# Shaping a minibinder against a bacterial N-acetyltransferase

The starting design is a 75-residue minibinder that lays two helices across a largely hydrophobic face of a bacterial N-acetyltransferase.

Target: MTTTEVQIVEGVDREYVDNALRITYDAFAKKFHIGFRNGDDFIRLFRDSVDPKNCLFATVDGDLWGVLAFKTAGHEFYQLSLKTPFAKFSPFRACLMLFNLILLDIEDAVAADEFHIDVLAVVPSSRGMGIGTALMLQAEEKAESTGKRKMSLGVIAENEGAIRLYERLDYKTTRTWRGFFVRLATRSAEVRRMEKPIGGDAS

Starting design: MSKSVEIFALIKKVFKVVFEIVDENNPKAFPKYLKIFFAIVMYFKNGGDDVELLEELLESVKEERDRLRRRRRRR

Predicted structure:
């Protein structure tokens, strides 16, 4: 009998990396539209560049149902070598993929006291089970335990469901990005930065 | 961090600033910068190793961005 109990697992090995990349691509395919043809391309590009220690995995009976990837100053959830796309794809596609990734680098550099959520993605069939909330709360606990004073994330304005989740968790919009490159990168007119203070100051 | 990871990180920093300049001043220049991006990537893919060039370019584009922003504020 399948249990519905969700376990949030900190990444320590690579067991969930491919499935996490699949869930991520399925959630954000509109952003990976230059050079990428499908989720297999996305997984092939990133599987060797992801650091699972920068991930939280939501599992049910050992099956992955959601992922949160985070970054802190100097620690990204992936480090992509310039050589990787050329080793795996034609030179033209490799250049396009790299360009797509640069377009997506919209937000400010992560501050020393900041815990930045780079990816929050859950399987569609798990909606209403609170998996996104569980991942966010665990990320906040991890950020506090490592001395961070601020949570941050970016979200396109059209993602009303994610924005409602973040607002319920007391995140507030602090900045927006608009313009030609935002539209090209995200197929959206606007990206919002949302922030939440954590640790000490909330008391 | 491998040199190739460092190179891509620097390219990202350079083009983040370039995109700010283009978006704020001349969005129609985008195709020109796509060509420049491909040239830089191909240089390093083909064995180029002048990381200092990227660092100098980063400082140059930051200085240009700041100069253009100051010019707009004087109005």
């Amino acid at each position: 009998m399948t249990t519905t109990e969700v376990q949030i697992v900190e990444g320590v090995d690579r067991e969930y990396v491919d499935n996490a990349l699949r869930i991520t691509y399925d959630a954000f395919a509109k952003k990976f539209h230059i050079g990428f043809r499908n989720g297999d391309d996305f997984i092939r590009l990133f599987r060797d560049s992801v650091d699972p220690k920068n991930c939280l995995f939501a599992t049910v009976d050992g099956d992955l149902w959601g992922v949160l990837a985070f970054k802190t100053a100097g620690h990204e959830f992936y480090q992509l070598s310039l050589k990787t796309p050329f080793a795996k794809f034609s030179p033209f596609r490799a250049c396009l993929m790299l360009f797509n990734l640069i377009l997506l680098d919209i937000e400010d550099a992560v501050a020393a006291d900041e815990f930045h959520i780079d990816v929050l993605a859950v399987v569609p069939s798990s909606r209403g089970m609170g998996i996104g909330t569980a991942l966010m709360l665990q990320a906040e606990e991890k950020a506090e335990s490592t001395g961070k004073r601020k949570m941050s994330l970016g979200v396109i304005a059209e993602n009303e469901g994610a924005i409602r989740l973040y607002e319920r968790l007391d995140y507030k919009t602090t900045r927006t990005w608009r313009g030609f490159f935002v539209r090209l990168a995200t197929r959206s007119a606007e990206v919002r930065r949302m922030e939440k203070p954590i640790g000490g100051d909330a008391s | 961090m491998s040199k190739s990871v460092e190179i891509f990180a620097l390219i990202k920093k350079v083009f983040k600033v370039v995109f700010e300049i283009v978006d704020e001043n001349n969005p129609k220049a985008f195709p020109k910068y796509l060509k420049i991006f491909f040239a830089i990537v191909m240089y390093f893919k083909n064995g180029g190793d002048d990381v200092e060039l990227l660092e100098e370019l980063l400082e140059s584009v930051k200085e240009e961005r700041d100069r253009l922003r100051r010019r707009r504020r004087r109005r």

All structures here are computed, as is every verdict on whether binding rises, falls or holds; nothing is measured.

The binder's first helix runs from the target's loop around Leu82, past Ile102, to Phe180 and Phe181. Along the way, binder Phe8 and Phe19 meet nonpolar side chains, while Lys16 hydrogen-bonds to the backbone of target Asp105, Ile106 and Glu107. The second helix returns alongside, setting Phe30, Leu34 and Phe37 against target Phe99 and reaching target Phe86.

## The Leu82 loop and the hydrophobic centre

Would S4D+V41L bind better or worse than the starting design? Neither; the prediction is about the same. Binder Asp4 gives up serine's hydrogen bond to target Ser81 but forms a salt bridge with Lys83, and the backbone-to-backbone bond with Leu82 survives. On the second helix, Leu41 touches target Cys95 and Leu98, where valine touched Leu82 and Phe86. Both changes look like trades, and neither is kept.

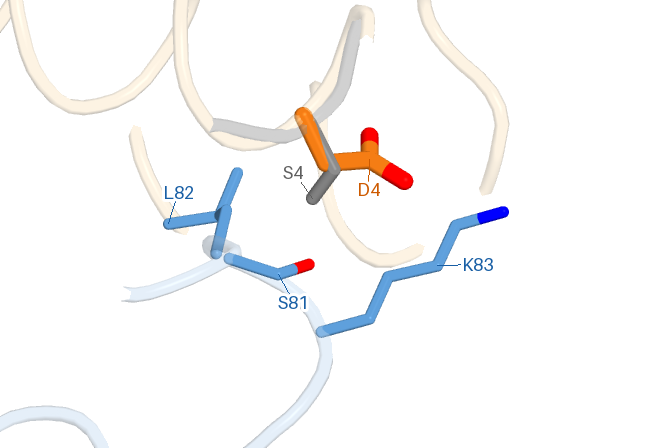
S4D beside target Ser81, Leu82 and Lys83, with the old side chain gray, the new one orange and the target's residues blue. These views use one predicted model apiece and draw its polar contacts as dashes; only those that persist from model to model count as bonds in the text.

Does F19Y+F44I affect binding? It seems to: predicted binding weakens sharply, and the binder cannot be placed reliably. In the starting design, Phe19 lies among target Phe99, Ile102, Leu103 and Phe181, while Phe44 only grazes Leu82. A hydroxyl may be costly in Phe19's oily surroundings, but this pair cannot assign blame.

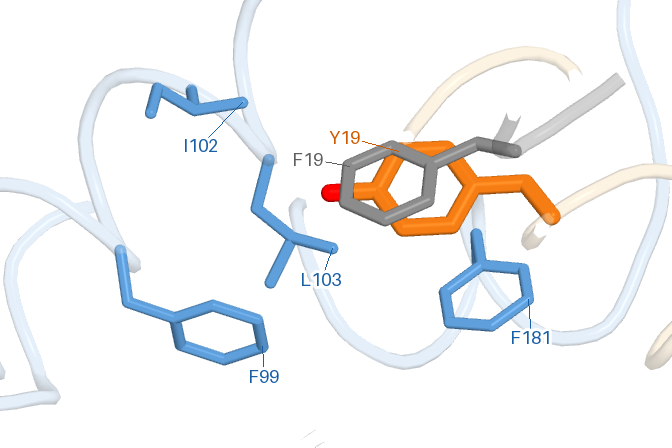
F19Y with target Phe99, Ile102, Leu103 and Phe181.

Where does A39D land relative to the starting design? Above it, by prediction. Neither alanine nor aspartate at this second-helix position keeps a contact with the target, so the contacts do not explain the gain. This becomes the best design so far.

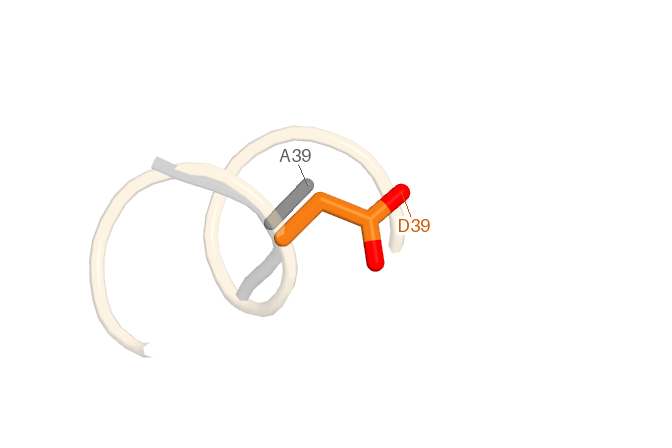
A39D, with no target residue near enough to draw.

## The first helix and the target's backbone

How does binding shift, if at all, with K16Y+P27I? It is predicted to shift downward. Binder Tyr16 leans on target Ile106 and bonds to its backbone, but loses lysine's bonds to Asp105 and Glu107. Ile27, in the binder's connecting loop, newly touches target Phe180, and binder Lys12 reaches Asp105. Lysine's flexible, charged tip probably suits a cluster of backbone carbonyls better than a rigid ring does. Lys16 and Pro27 stay.

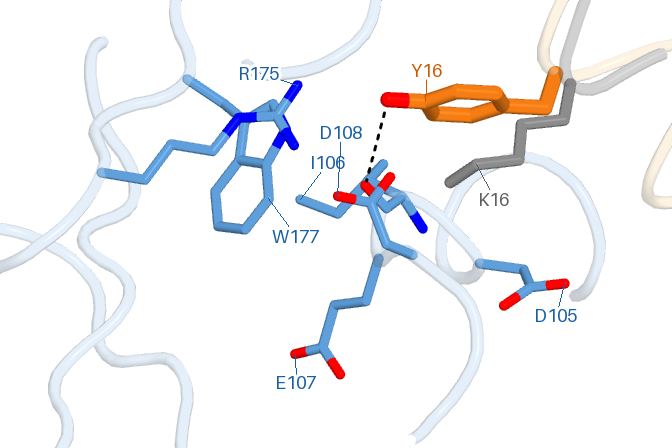
K16Y beside target Asp105, Ile106, Glu107 and Asp108.

Is V22A+D23E worth making? Probably, yes: a gain in binding is predicted. Binder Ala22 still touches target Phe181. Glu23, a carbon longer than aspartate, keeps the hydrogen bond to the backbone of target Phe180, adds one to that of Phe181, and now rests against Phe180 too. So does binder Pro27. Extra reach beside a smaller neighbour may let this end settle closer, and both changes go forward.

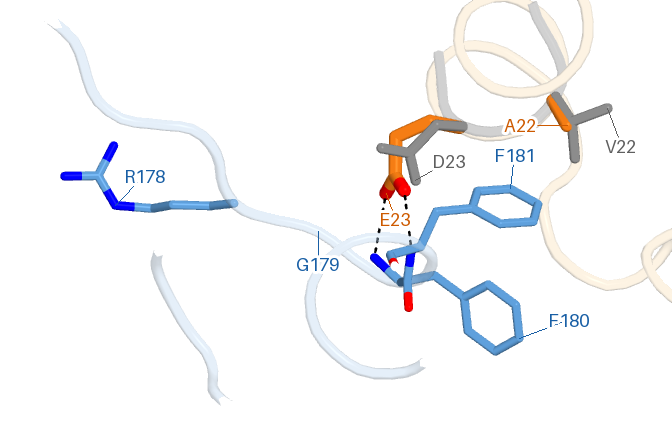
D23E and V22A beside target Arg178, Gly179, Phe180 and Phe181.

## Around Phe86 and Phe180

Would K45A bind better or worse than the best design so far? Neither, in the model. Binder Ala45 touches target Phe86 just as lysine did, and Val41 picks up target Cys95. The long chain and its charge seem dispensable here, though without a gain Lys45 stays.

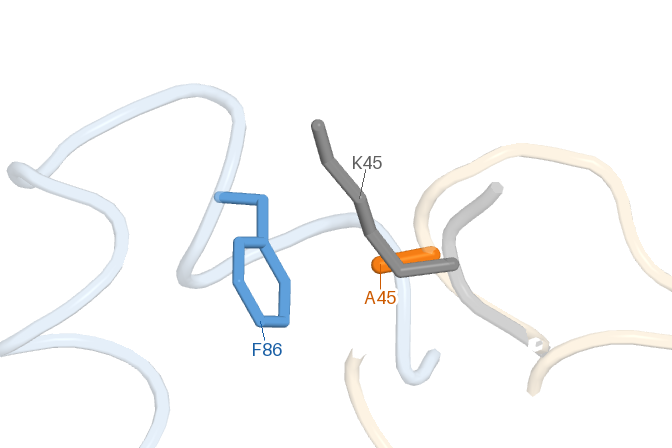
K45A next to target Phe86.

Does V5I+K16M+F19P+F30L affect binding? It seems to: the prediction falls steeply, with no dependable placement. Binder Val5 had touched target Gln79 and Ser81, and Phe30 had nestled among Phe99, Phe180, Phe181 and Leu184. Methionine cannot replace Lys16's hydrogen bonds, and proline both removes Phe19's ring and tends to break a helix. Any of these could contribute, and the set is dropped.

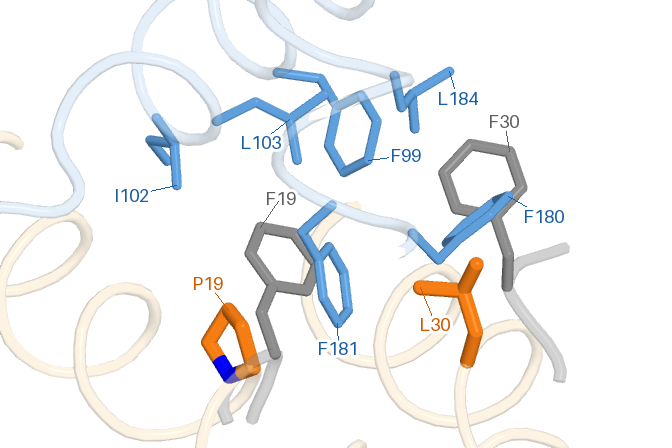
F30L and F19P with target Phe99, Ile102, Leu103, Phe180, Phe181 and Leu184.

Where does K16H+F30Q land relative to the best design so far? Far below it, by prediction. Binder His16 touches target Ile106 but bonds only to Asp105's backbone. Gln30 holds none of phenylalanine's contacts, plausibly because a polar amide is a poor partner for the target's aromatic cluster. Two attachment points suffer together, and neither change is kept.

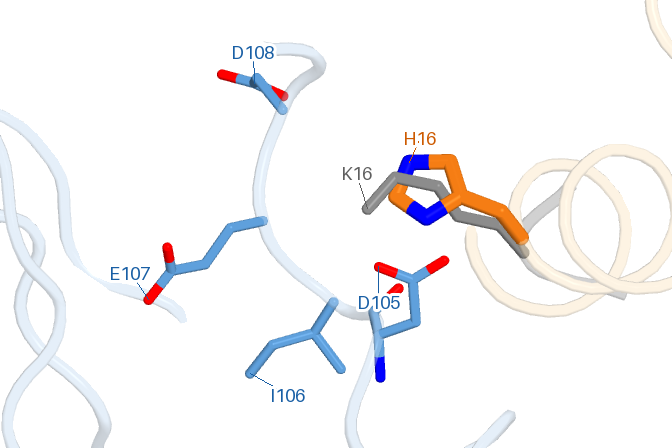
K16H beside target Asp105, Ile106, Glu107 and Asp108.

How does binding shift with I7V+F15L+F38Y+K45L? The computed shift is steeply downward. Binder Val7 still skims target Leu82, Leu15 still meets Ile102, and Leu45 adds Lys83 to Phe86. Tyr38, however, keeps only target Cys95, where phenylalanine had by now also reached Phe92 and Leu96. Binder Phe37 gains Cys95, but Met42 leaves Phe86 and Cys95, and Lys16 loses its Ile106 bond. The damage looks spread out, and the set is discarded.

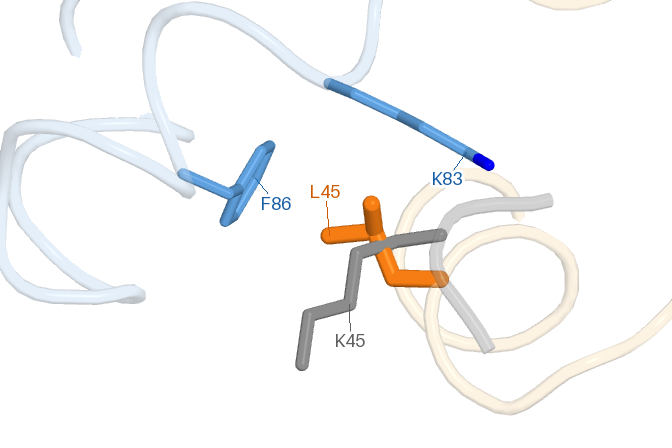
K45L beside target Lys83 and Phe86.

Is E23W worth making? Probably not; binding is predicted to fall a long way. Binder Trp23 touches target Phe180 and Phe181 but loses glutamate's bonds to their backbone. Further off, binder Phe8 and Phe15 leave target Ile102 and Lys16 lets go of Ile106, although Ile11 gains Leu82. This lone change suggests that the site wants an acceptor for backbone NH groups, and that a bulky ring displaces the helix. Glu23 stays.

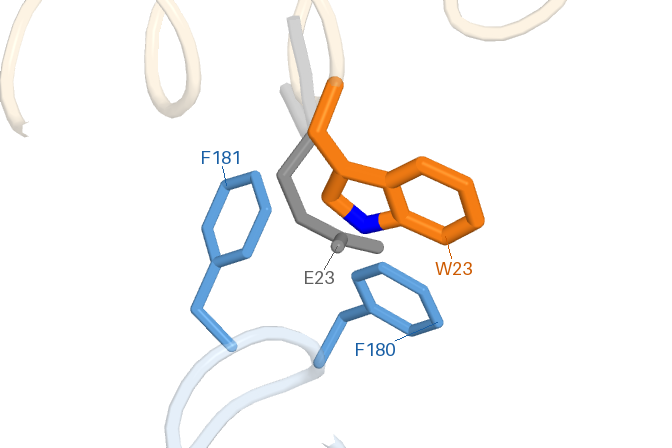
E23W beside target Phe180 and Phe181, with the old binder laid onto the new pose.

## The helix around Phe99 and the flanking loops

Would F37Y bind better or worse than the best design so far? Worse, the model predicts. Binder Tyr37 keeps the ring's contacts with target Leu98, Phe99 and Ile102 and adds hydrogen bonds to the backbone of Cys95 and Phe99. Meanwhile binder Phe15 loses Ile102, and Lys16 loses its Asp105 bond. In this setting, fitting the hydroxyl may cost the first helix more than the new bonds repay, so Phe37 stays.

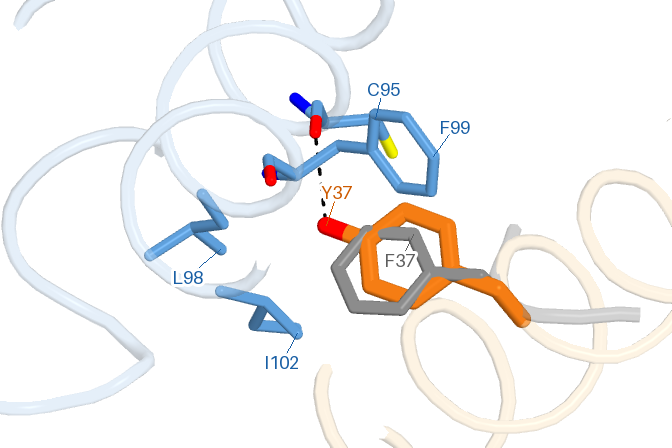
F37Y among target Cys95, Leu98, Phe99 and Ile102.

Does F30L+F37W affect binding? It seems to: modelled binding weakens. Binder Leu30 holds target Phe99, Phe180 and Leu184 but misses Phe181. Trp37 keeps phenylalanine's partners and bonds to the backbone of target Cys95, which binder Val41 now touches. Thinner coverage at 30 or extra bulk at 37 could be responsible, and neither is retained.

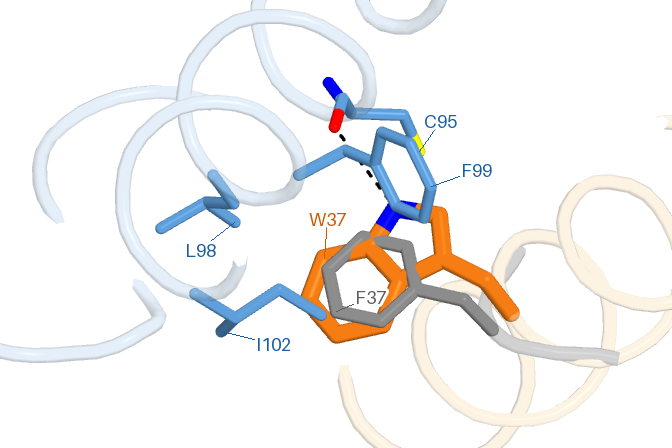
F37W among target Cys95, Leu98, Phe99 and Ile102.

Where does S4G+P27L land relative to the best design so far? Above it, in the prediction. Binder Gly4 gives up serine's contacts with target Ser81 and Lys83 but keeps the bond to Leu82, which needs only backbone. Leu27 spans target Phe180 and Phe181, where proline touched Phe180 alone. That wider nonpolar cover may explain the gain, even as binder Phe15 loses Ile102 and Phe38 loses Phe92 and Leu96. Both changes go forward.

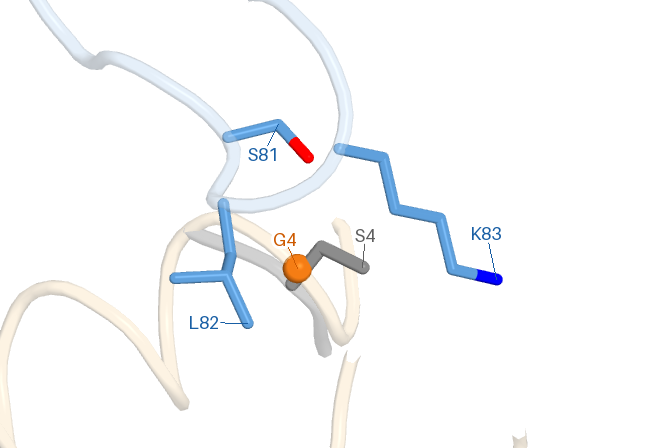
S4G beside target Ser81, Leu82 and Lys83.

How does binding shift with V18A+F37Y+F44Y+K45A? It is predicted to shift upward, and the whole set is kept. Binder position 18 stays clear of the target, Tyr44 retains target Leu82, and Ala45 retains Phe86. Tyr37 again bonds to the backbone of Cys95 and Phe99, this time with Lys16's bonds intact. Binder Met42 gains Cys95, while Val41 loses Leu82. Earlier, F37Y alone lowered the prediction and K45A alone left it level, so the benefit seems to depend on the surrounding residues.

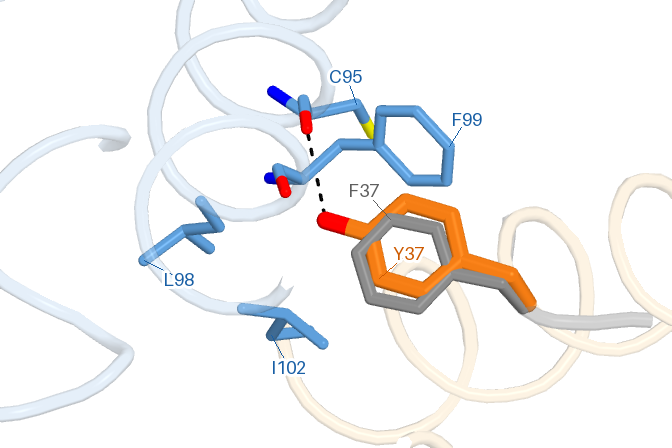
F37Y with target Cys95, Leu98, Phe99 and Ile102.

## The middle and ends of the interface

Is S2N+I11L+K16A+F19Y worth making? Probably not; a large loss of binding is predicted. Binder Asn2 brushes target Ser81 as serine did, Leu11 sits more firmly on Ile102, and Lys12 reaches Asp105. But Ala16 forfeits all of lysine's hydrogen bonds, and Tyr19 loses target Phe99 while keeping Ile102, Leu103 and Phe181. Those losses are the likelier causes, and the set is dropped.

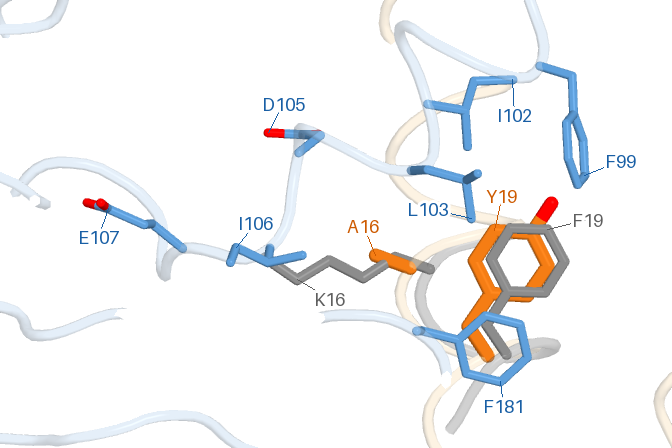
F19Y and K16A with target Phe99, Ile102, Leu103, Asp105, Ile106, Glu107 and Phe181.

Would A22G+Y37F bind better or worse than the best design so far? Much worse, by prediction. Binder Gly22 scarcely reaches target Phe181, and glycine tends to loosen a helix. Phe37 keeps the nonpolar contacts but cannot make tyrosine's hydrogen bonds, and binder Phe30 loses target Phe180. The round cannot separate these effects, so Ala22 and Tyr37 both stay.

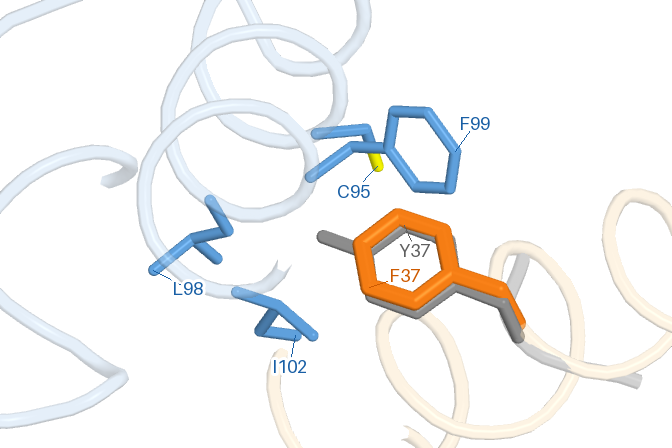
Y37F among target Cys95, Leu98, Phe99 and Ile102.

Does F8Y+K12Y+E23K+F38H affect binding? It seems to: predicted binding drops sharply, and no trustworthy pose emerges. Binder Phe8 had sat among target Leu80, Leu82, Leu98, Leu101 and Ile102, Lys12 had skimmed Ile102 and Asp105, and Phe38 had touched Cys95. The changes bring polar groups to nonpolar sites, and Lys23 cannot accept the bonds that glutamate took from the target's backbone. These are plausible costs, and the set is rejected.

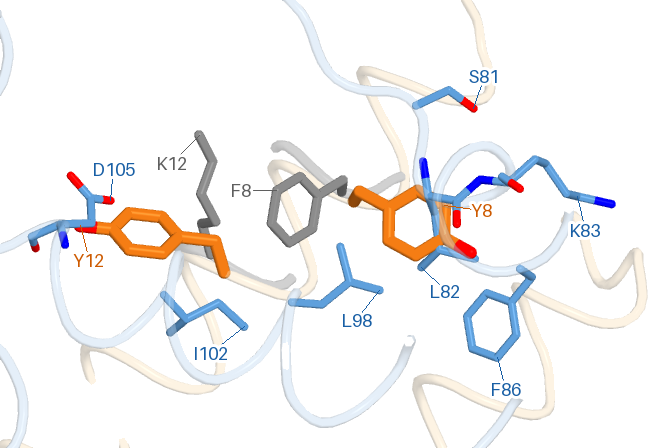
F8Y and K12Y near target Leu82, Leu98, Ile102 and Asp105, with the variant laid onto the earlier design's pose.

## What this target wants from a binder

The best design overall carries S4G+V18A+V22A+D23E+P27L+F37Y+A39D+F44Y+K45A. It is predicted to bind far better than the start, with a confidently modelled interface.

Final design: MSKGVEIFALIKKVFKVAFEIAEENNLKAFPKYLKIYFDIVMYYANGGDDVELLEELLESVKEERDRLRRRRRRR

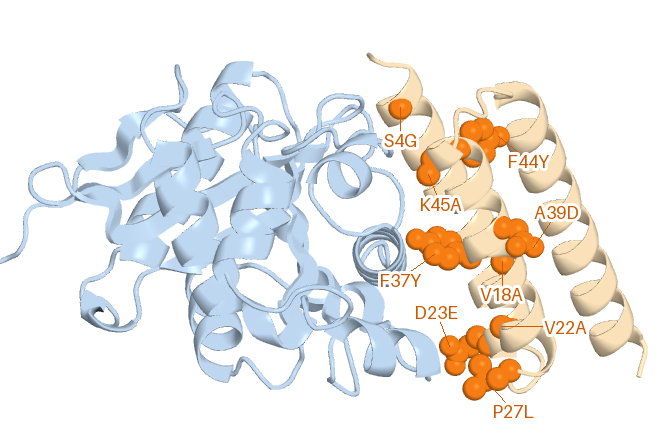
The whole final complex, target pale blue and binder pale orange, with side chains that differ from the start as orange spheres.

The predictions favor a hydrophobic centre secured by hydrogen bonds to the target's backbone. Phenylalanines at binder positions 8, 19 and 30 cover the surface from target Leu82 through Phe99 and Ile102 to Phe181, supported by Leu34 and Phe38. Binder Lys16 donates bonds to the loop from Asp105 to Glu107, and Glu23 accepts them from Phe180 and Phe181, with a small Ala22 and a nonpolar Leu27 nearby.

Binder position 37 suits an aromatic ring, with tyrosine favored only in the company of other changes. Positions 4 and 45 tolerate small residues, and Asp39 helps the prediction without a steady target contact.

The predictions argue against bulk at 23, and against new hydrogen bonds that come at the expense of existing ones. They also disfavor replacing Lys16, making Phe8, Phe19, Phe30 or Phe38 more polar, and putting proline or glycine in the middle of the first helix, although those warnings all come from rounds with several changes at once.